# Reading the interface between a minibinder and a trehalase-like N-terminal domain

The target is a trehalase-like N-terminal domain-containing protein from Bacteroidales, and the binder is a 64-residue minibinder.

Target sequence: MDNLDYGVVGNCKTAALISKEGSIDWLCFPVFDSPSVFSKLLDNDKGGSFSFIVSDGYRITQNYFKETNILGTRFASDEGVFEVLDFMPRYKTREDEYYIPSEIYRYVRLIEGKPRFRINYTPVMCII

Starting binder sequence: MSMAERVERELENYELLEETEYSGSVVVDVEMDDNVEDETAVVRVNLVPHGDGRLTLRLFRRRR

Backbone model:
């Protein structure tokens, strides 16, 4: 189905929808029944998003890491290359339990050169 | 290997350079630099669960 071309990153409690450009355009946080924090998917003007802004010279590709639920978004240009790794953490605890914090991690790693970008963090409740 | 374990292994060789907490809507400019040999800058960005829109930005560099 190509109508919603979004990657999904989640845990057992919620999920984020991430565009091909690495923008979180939908997230209910900390749980699925919570109000959305980012809802640009449904309201392009007022919905809020969590995105990486780069100059026109960047090409963007997106893939899951093999055999994982880590979404990688790669930003490549003549000046440099960086990659955003998105996932929601899950940790094994002492009693063979999992600790599932209500967090989403966006890790940006340098691949090559001197990439530059702007982080836009615009949650829907803070757009006034 | 779990997603968290894979990332943690990658990042065990990094040290925290800077931690900044933002409230509300914010735009942050980031420039990564590869001029230091054997170092890779990593930016960890995470949303805090309080529901108040806080954002924690952590910048790391690779240990030697």
């Amino acid at each position: 189905m190509d109508n919603l071309d979004y990657g999904v990153v989640g845990n057992c409690k919620t999920a984020a929808l991430i565009s091909k450009e690495g923008s979180i355009d939908w997230l209910c946080f900390p749980v699925f029944d919570s109000p959305s924090v980012f809802s640009k998917l449904l309201d392009n003007d007022k919905g809020g998003s969590f995105s990486f802004i780069v100059s026109d010279g960047y090409r963007i590709t997106q893939n899951y890491f093999k055999e994982t639920n880590i979404l990688g978004t790669r930003f490549a240009s003549d000046e440099g290359v960086f990659e955003v790794l998105d996932f929601m953490p899950r940790y094994k605890t002492r009693e063979d339990e999992y600790y599932i914090p209500s967090e989403i991690y966006r890790y940006v790693r340098l691949i090559e050169g001197k990439p530059r970008f702007r982080i836009n963090y615009t949650p829907v409740m803070c757009i006034i | 290997m779990s997603m968290a374990e894979r990332v943690e292994r990658e990042l065990e060789n990094y040290e925290l350079l800077e931690e900044t907490e933002y409230s509300g809507s914010v735009v942050v400019d980031v420039e990564m630099d590869d001029n230091v040999e054997d170092e890779t800058a990593v930016v960890r960005v995470n949303l805090v669960p309080h529901g108040d829109g806080r954002l924690t930005l952590r910048l790391f560099r690779r240990r030697r």

No structure or outcome here was measured: models generated the interfaces, and the effects on binding were predicted by scoring them, so whether any of these designs really binds is unknown.

## Strand 2 and helix 1

In the computational model, does D29N tighten or loosen the complex with the target? It loosens the complex. D29 sits on the binder's strand 2, where its negative charge forms a salt bridge with the target's R118. Asparagine is close to aspartate in size but carries no charge, so it cannot keep that salt bridge, which is a likely reason for the predicted loss. The model does not settle on a trustworthy placement for N29, so its new surroundings stay unknown. The baseline keeps D29.

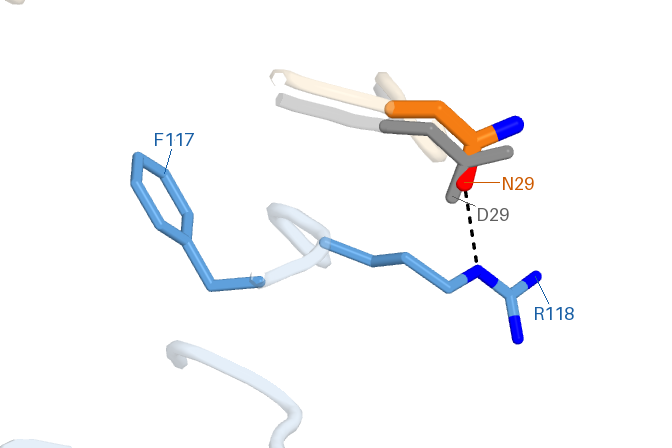
Close-up of D29N, with the old side chain in gray, the new one in orange, and the target's F117 and R118 in blue. Dashes in these pictures mark polar contacts in a single prediction; the discussion ignores those that don't recur across predictions.

Is the L11M candidate predicted to strengthen or weaken binding to the target? Predicted to weaken it. L11 is on helix 1 of the binder and rests against the target's Y107. Methionine is also nonpolar, so the general character of the side chain survives. The variant's pose is too uncertain to show what M11 touches, and the contacts therefore don't explain the result. L11 stays.

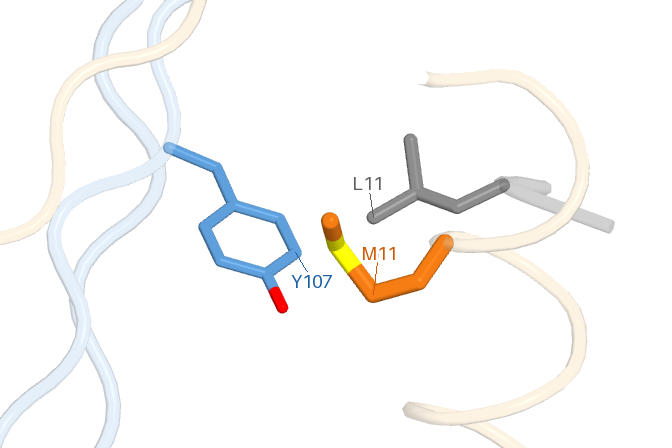
Close-up of L11M, with the variant laid onto the earlier design's pose, near the target's Y107.

## Strand 4 and strand 2

Would the binder bind better or worse after G53L? Better, according to the prediction. G53 lies on strand 4, has no side chain to offer, and meets the target through a backbone hydrogen bond to Y121. In the new model, L53 instead packs against the target's V37. A nonpolar side chain beside a nonpolar valine is a plausible source of the gain. There are changes further off as well: the binder's E10 now hydrogen-bonds to the target's Y107, while L11 loses its close packing on that same tyrosine. L53 joins the baseline, and later candidates are built on it.

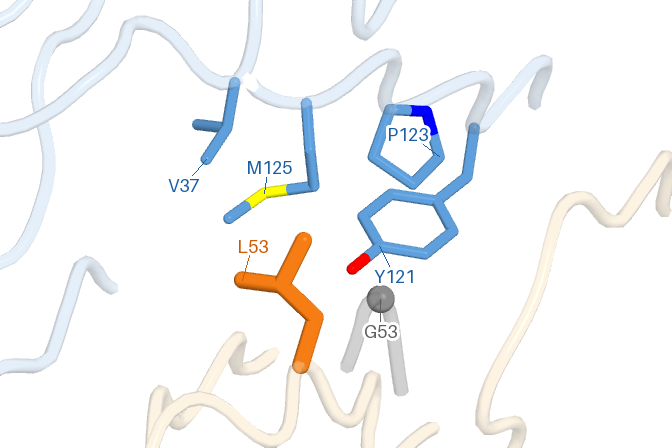
Close-up of G53L, with the target's V37, Y121, P123 and M125.

Does V26D leave binding unchanged? No, predicted binding goes down. V26 is near the start of strand 2. Its backbone pairs with the backbone of the target's Y121, and its side chain packs on the same residue. D26 keeps the backbone pairing but loses the packing. A charged group is probably a poor substitute for a nonpolar one against an aromatic ring. The baseline holds on to V26.

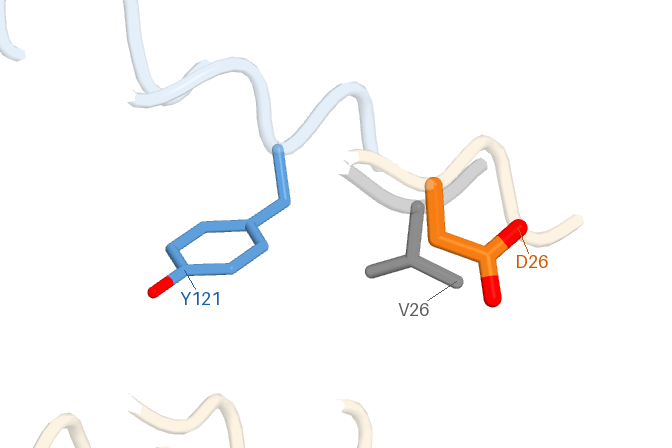
Close-up of V26D beside the target's Y121.

I need a binder at least as good as the baseline. Does the V30D candidate clear that bar? No, it is predicted to fall short. V30, further along strand 2, pairs through its backbone with the target's F117 and packs on both F117 and I119. With aspartate, the backbone pairing and the contact with F117 remain, but the packing on I119 is gone. Putting a negative charge among nonpolar target side chains likely costs more than the remaining contacts return. V30 remains.

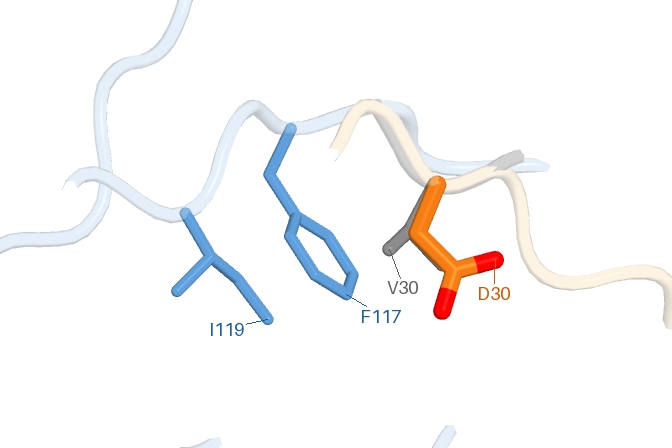
Close-up of V30D, with the target's F117 and I119.

## Helix 1, strand 4 and the loop before strand 2

Rate E10W as a modification to the binder's binding. Neutral, most likely, in the model's view. E10 is on helix 1, where it hydrogen-bonds to the target's Y107 and packs against it. W10 gives up both and packs on the target's R109 instead. One reading is an even trade, with the large aromatic surface on R109 making up for the lost polar contact. With no predicted gain, the baseline retains E10.

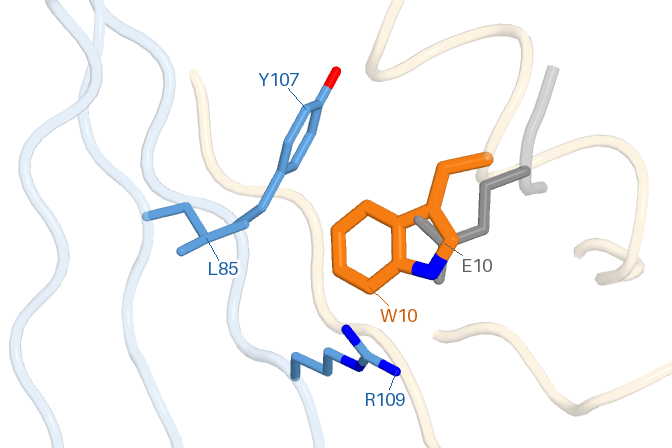
Close-up of E10W, with the target's L85, Y107 and R109.

In the computational model, does S25F tighten or loosen the complex with the target? It loosens the complex. S25 sits in the loop just ahead of strand 2 and makes only light contact with the target's Y121, T122 and P123. Phenylalanine is far bulkier, and that size may be hard to fit here, but the model gives no dependable position for F25, so this remains a guess. S25 stays in place.

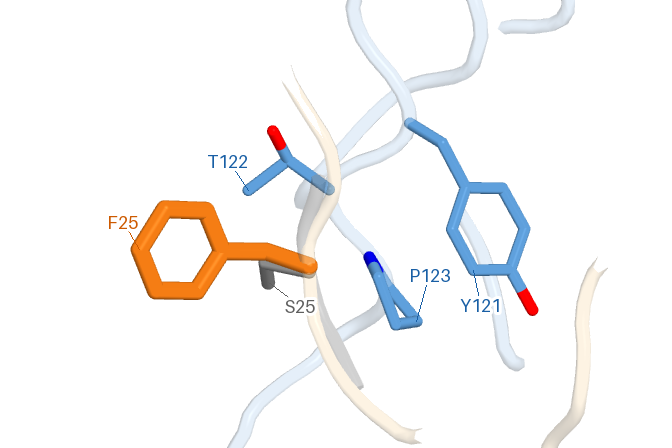
Close-up of S25F, with the target's Y121, T122 and P123.

L11M now gets a second look, on a baseline that carries L53. Is it predicted to strengthen or weaken binding to the target this time? Neither; predicted binding stays about the same. In this baseline L11 only grazes the target's Y107, while M11 packs on it more fully. Against that, the binder's E10 loses its hydrogen bond to Y107 and N46 loses its contact with E103. These shifts may roughly cancel. The same substitution was predicted to be harmful on the starting design, so its effect seems to depend on the surrounding sequence. The baseline still has L11.

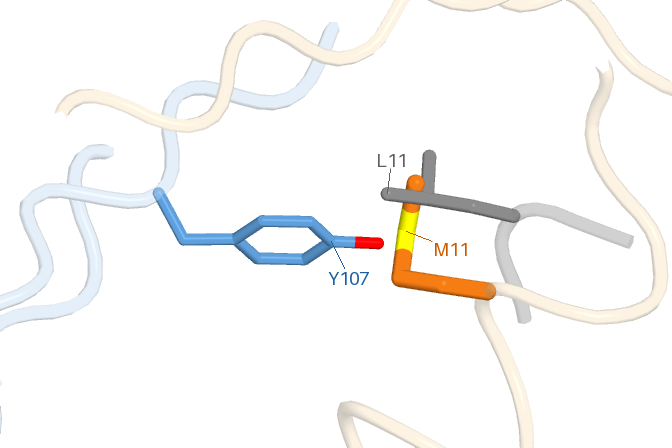
Close-up of L11M on the baseline carrying L53, beside the target's Y107.

Would the binder bind better or worse after L55H? Worse, apparently, by the model's estimate. L55 is on strand 4 and packs its nonpolar side chain against two aromatic residues of the target, F50 and Y121. Histidine is more polar, which probably suits that greasy spot less well. The variant's own contacts can't be read with confidence. L55 is kept.

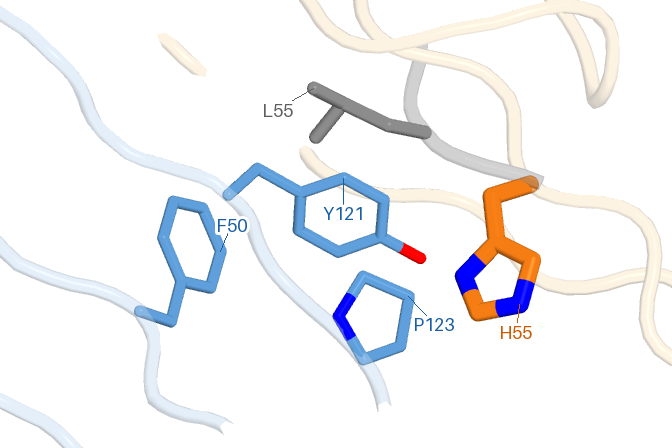
Close-up of L55H, with the variant laid onto the earlier design's pose, near the target's F50, Y121 and P123.

Does G24I leave binding unchanged? No, predicted binding goes down. G24 is in the loop before strand 2, at the fringe of the interface, with only a faint contact to the target's Y121. I24 has the same faint contact, so the added nonpolar bulk finds nothing new to hold. The contacts don't explain why the prediction drops. G24 stays.

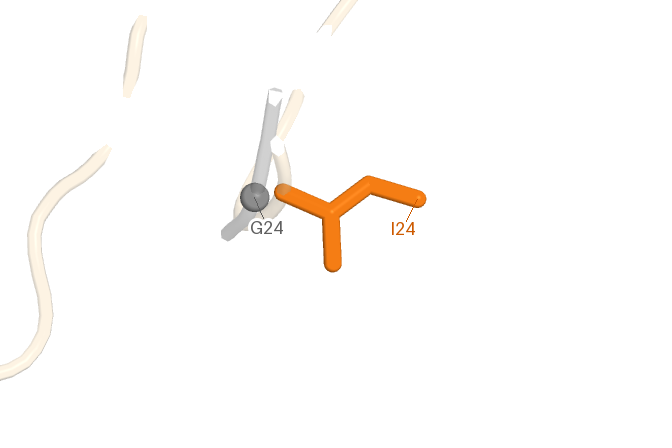
Close-up of G24I, where no target residue is near enough to be drawn.

I need a binder at least as good as the baseline. Does the M3L candidate clear that bar? No, the prediction puts it below. M3 is near the start of helix 1 and packs on the target's I70 and F87. L3 packs on the same two residues. Elsewhere, E10 loses its hydrogen bond to the target's Y107, but E10W lost it too without a predicted penalty, so that is a weak explanation. The cause stays open, and M3 remains in the baseline.

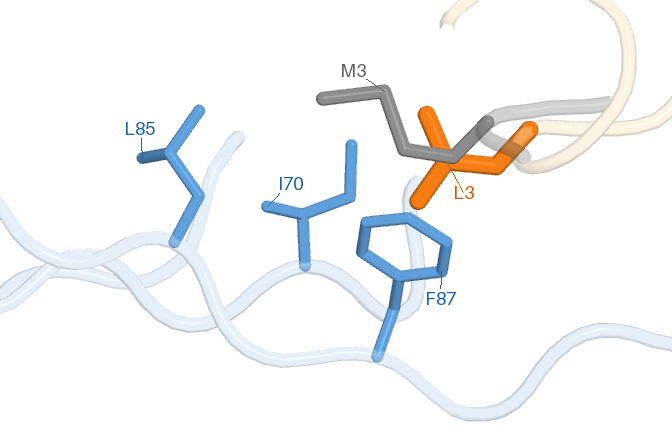
Close-up of M3L, with the target's I70, L85 and F87.

## Strand 2 and strand 4 again

Rate M32L as a modification to the binder's binding. Beneficial, most likely, as the model sees it. M32 is at the far end of strand 2, packing on the target's L110, P115 and F117 and pairing through its backbone with P115. L32 repeats every one of those contacts. Leucine keeps the nonpolar character this patch calls for, but the contacts don't show why it should do better than methionine. L32 enters the baseline alongside L53.

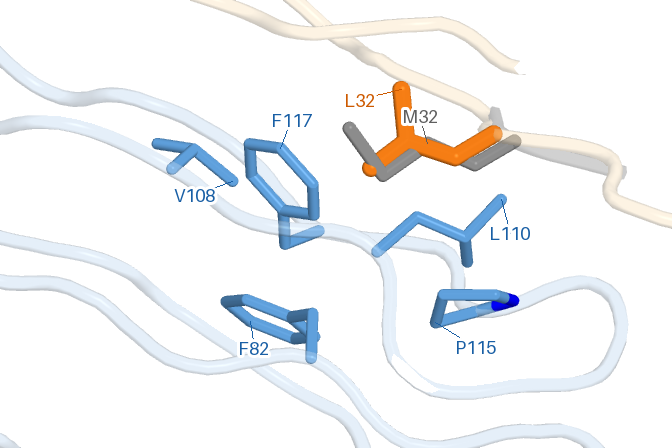
Close-up of M32L, with the target's F82, V108, L110, P115 and F117.

In the computational model, does L53F tighten or loosen the complex with the target? It loosens the complex. L53, on strand 4, packs on the target's V37 and M125. F53 keeps both and adds P123, and two strand 2 neighbors, S25 and V30, also pick up packing on the target. More contact does not bring a better prediction here; the larger aromatic ring may simply be too big for the site. The baseline keeps L53.

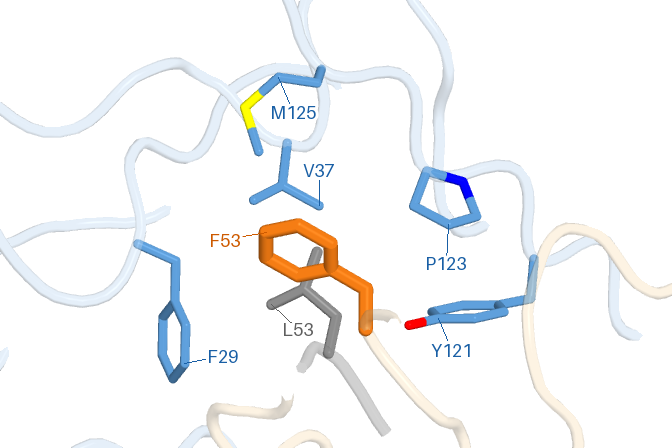
Close-up of L53F, with the target's F29, V37, Y121, P123 and M125.

Is the V26Y candidate predicted to strengthen or weaken binding to the target? Predicted to weaken it, and by a large margin. V26 pairs with and packs on the target's Y121, and on paper Y26 does both as well. The listed contacts therefore miss the problem. Tyrosine is much larger than valine and carries a polar hydroxyl, and its bulk is a reasonable suspect. V26 stays.

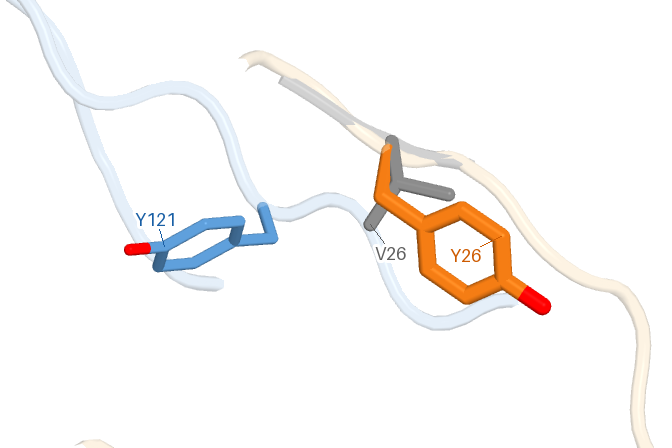
Close-up of V26Y beside the target's Y121.

## Strand 3, the loop after strand 2, and the start of strand 2

Would the binder bind better or worse after P49L? Better, and by a large margin in the prediction. P49 sits near the end of strand 3 and does little more than brush the target's F29. L49 packs on F29, F38, F50, I104 and Y121, and its backbone pairs with that of I104. A nonpolar side chain among so many nonpolar and aromatic partners likely accounts for part of the gain. The whole pose also shifts: on helix 1, V7 reaches the target's Y105, E8 hydrogen-bonds to it, and L11 packs on Y107, while D34 lets go of L110, E112 and G113. The benefit can't be pinned on residue 49's own contacts alone. L49 joins L32 and L53 in the baseline.

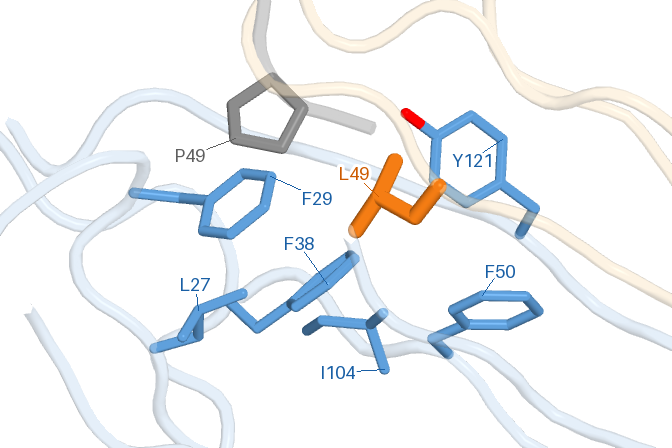
Close-up of P49L, with the old binder laid onto the new pose, near the target's L27, F29, F38, F50, I104 and Y121.

Does D33S leave binding unchanged? Yes, predicted binding is about the same. D33 is in the loop after strand 2 and packs on the target's K114. S33 packs there too, without the negative charge. The charge opposite that lysine seems to contribute little in this pose. D33 is retained.

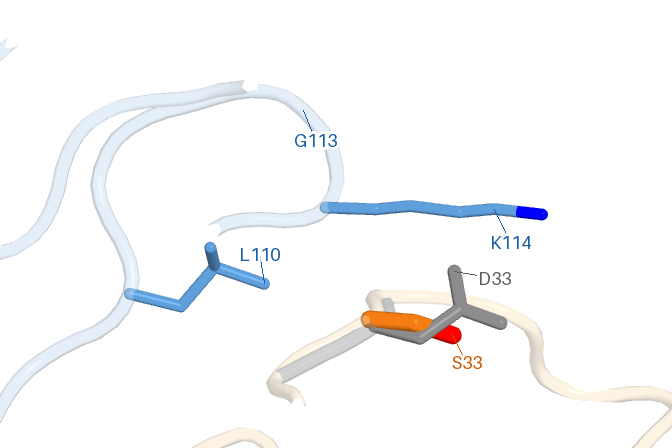
Close-up of D33S, with the target's L110, G113 and K114.

I need a binder at least as good as the baseline. Does the V26I candidate clear that bar? Yes, the prediction has it matching. I26 keeps the backbone pairing with the target's Y121 and the packing on it. Isoleucine is nonpolar like valine and only slightly larger, which fits an unchanged result. Since it offers no predicted gain, V26 stays.

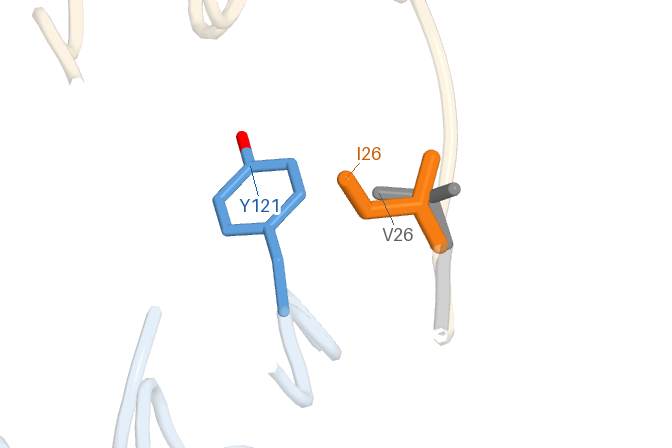
Close-up of V26I beside the target's Y121.

The best design overall is therefore the one that carries M32L, P49L and G53L together, and it is predicted to bind far better than the start.

Final binder sequence: MSMAERVERELENYELLEETEYSGSVVVDVELDDNVEDETAVVRVNLVLHGDLRLTLRLFRRRR

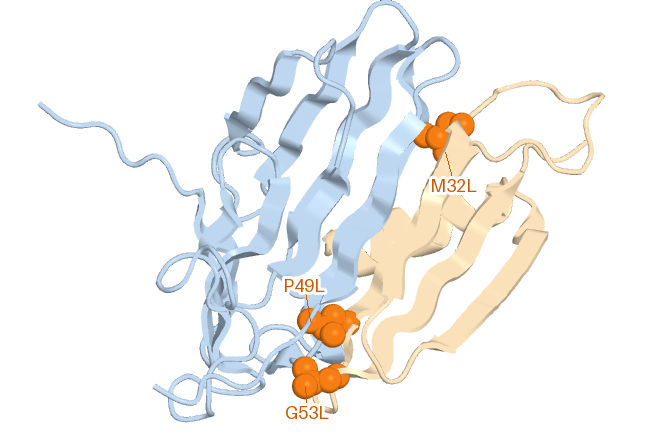
The whole final complex, with the target in pale blue, the binder in pale orange, and the side chains that differ from the start shown as orange spheres.

## What this target wants from a binder

The predictions favor nonpolar side chains of the right size along the binder's strands. At position 49, leucine reaches a broad nonpolar and aromatic patch that proline left almost untouched. At 53, leucine is preferred over both glycine and the larger phenylalanine. At 55, leucine facing F50 and Y121 is favored over histidine, and at 32, leucine is favored over methionine, for reasons the contacts don't reveal.

Strand 2 needs its backbone pairing with the target, but pairing alone isn't enough. At 26, valine and isoleucine look interchangeable, aspartate is worse and tyrosine far worse. Valine at 30 is favored over aspartate. Charge does have a place at 29, where aspartate faces R118 and its neutral counterpart is predicted to be weaker.

Helix 1 lies against the target's F87, Y91, Y105 and Y107. Methionine is favored at 3, glutamate and tryptophan come out level at 10, and the verdict on methionine at 11 changes with its background.

In the loops, the predictions favor keeping glycine at 24 and serine at 25, while 33 tolerates either aspartate or serine. The things to avoid are acids in the nonpolar stretches of strand 2, oversized aromatics at 26 and 53, and the assumption that more contacts always mean a better predicted binder.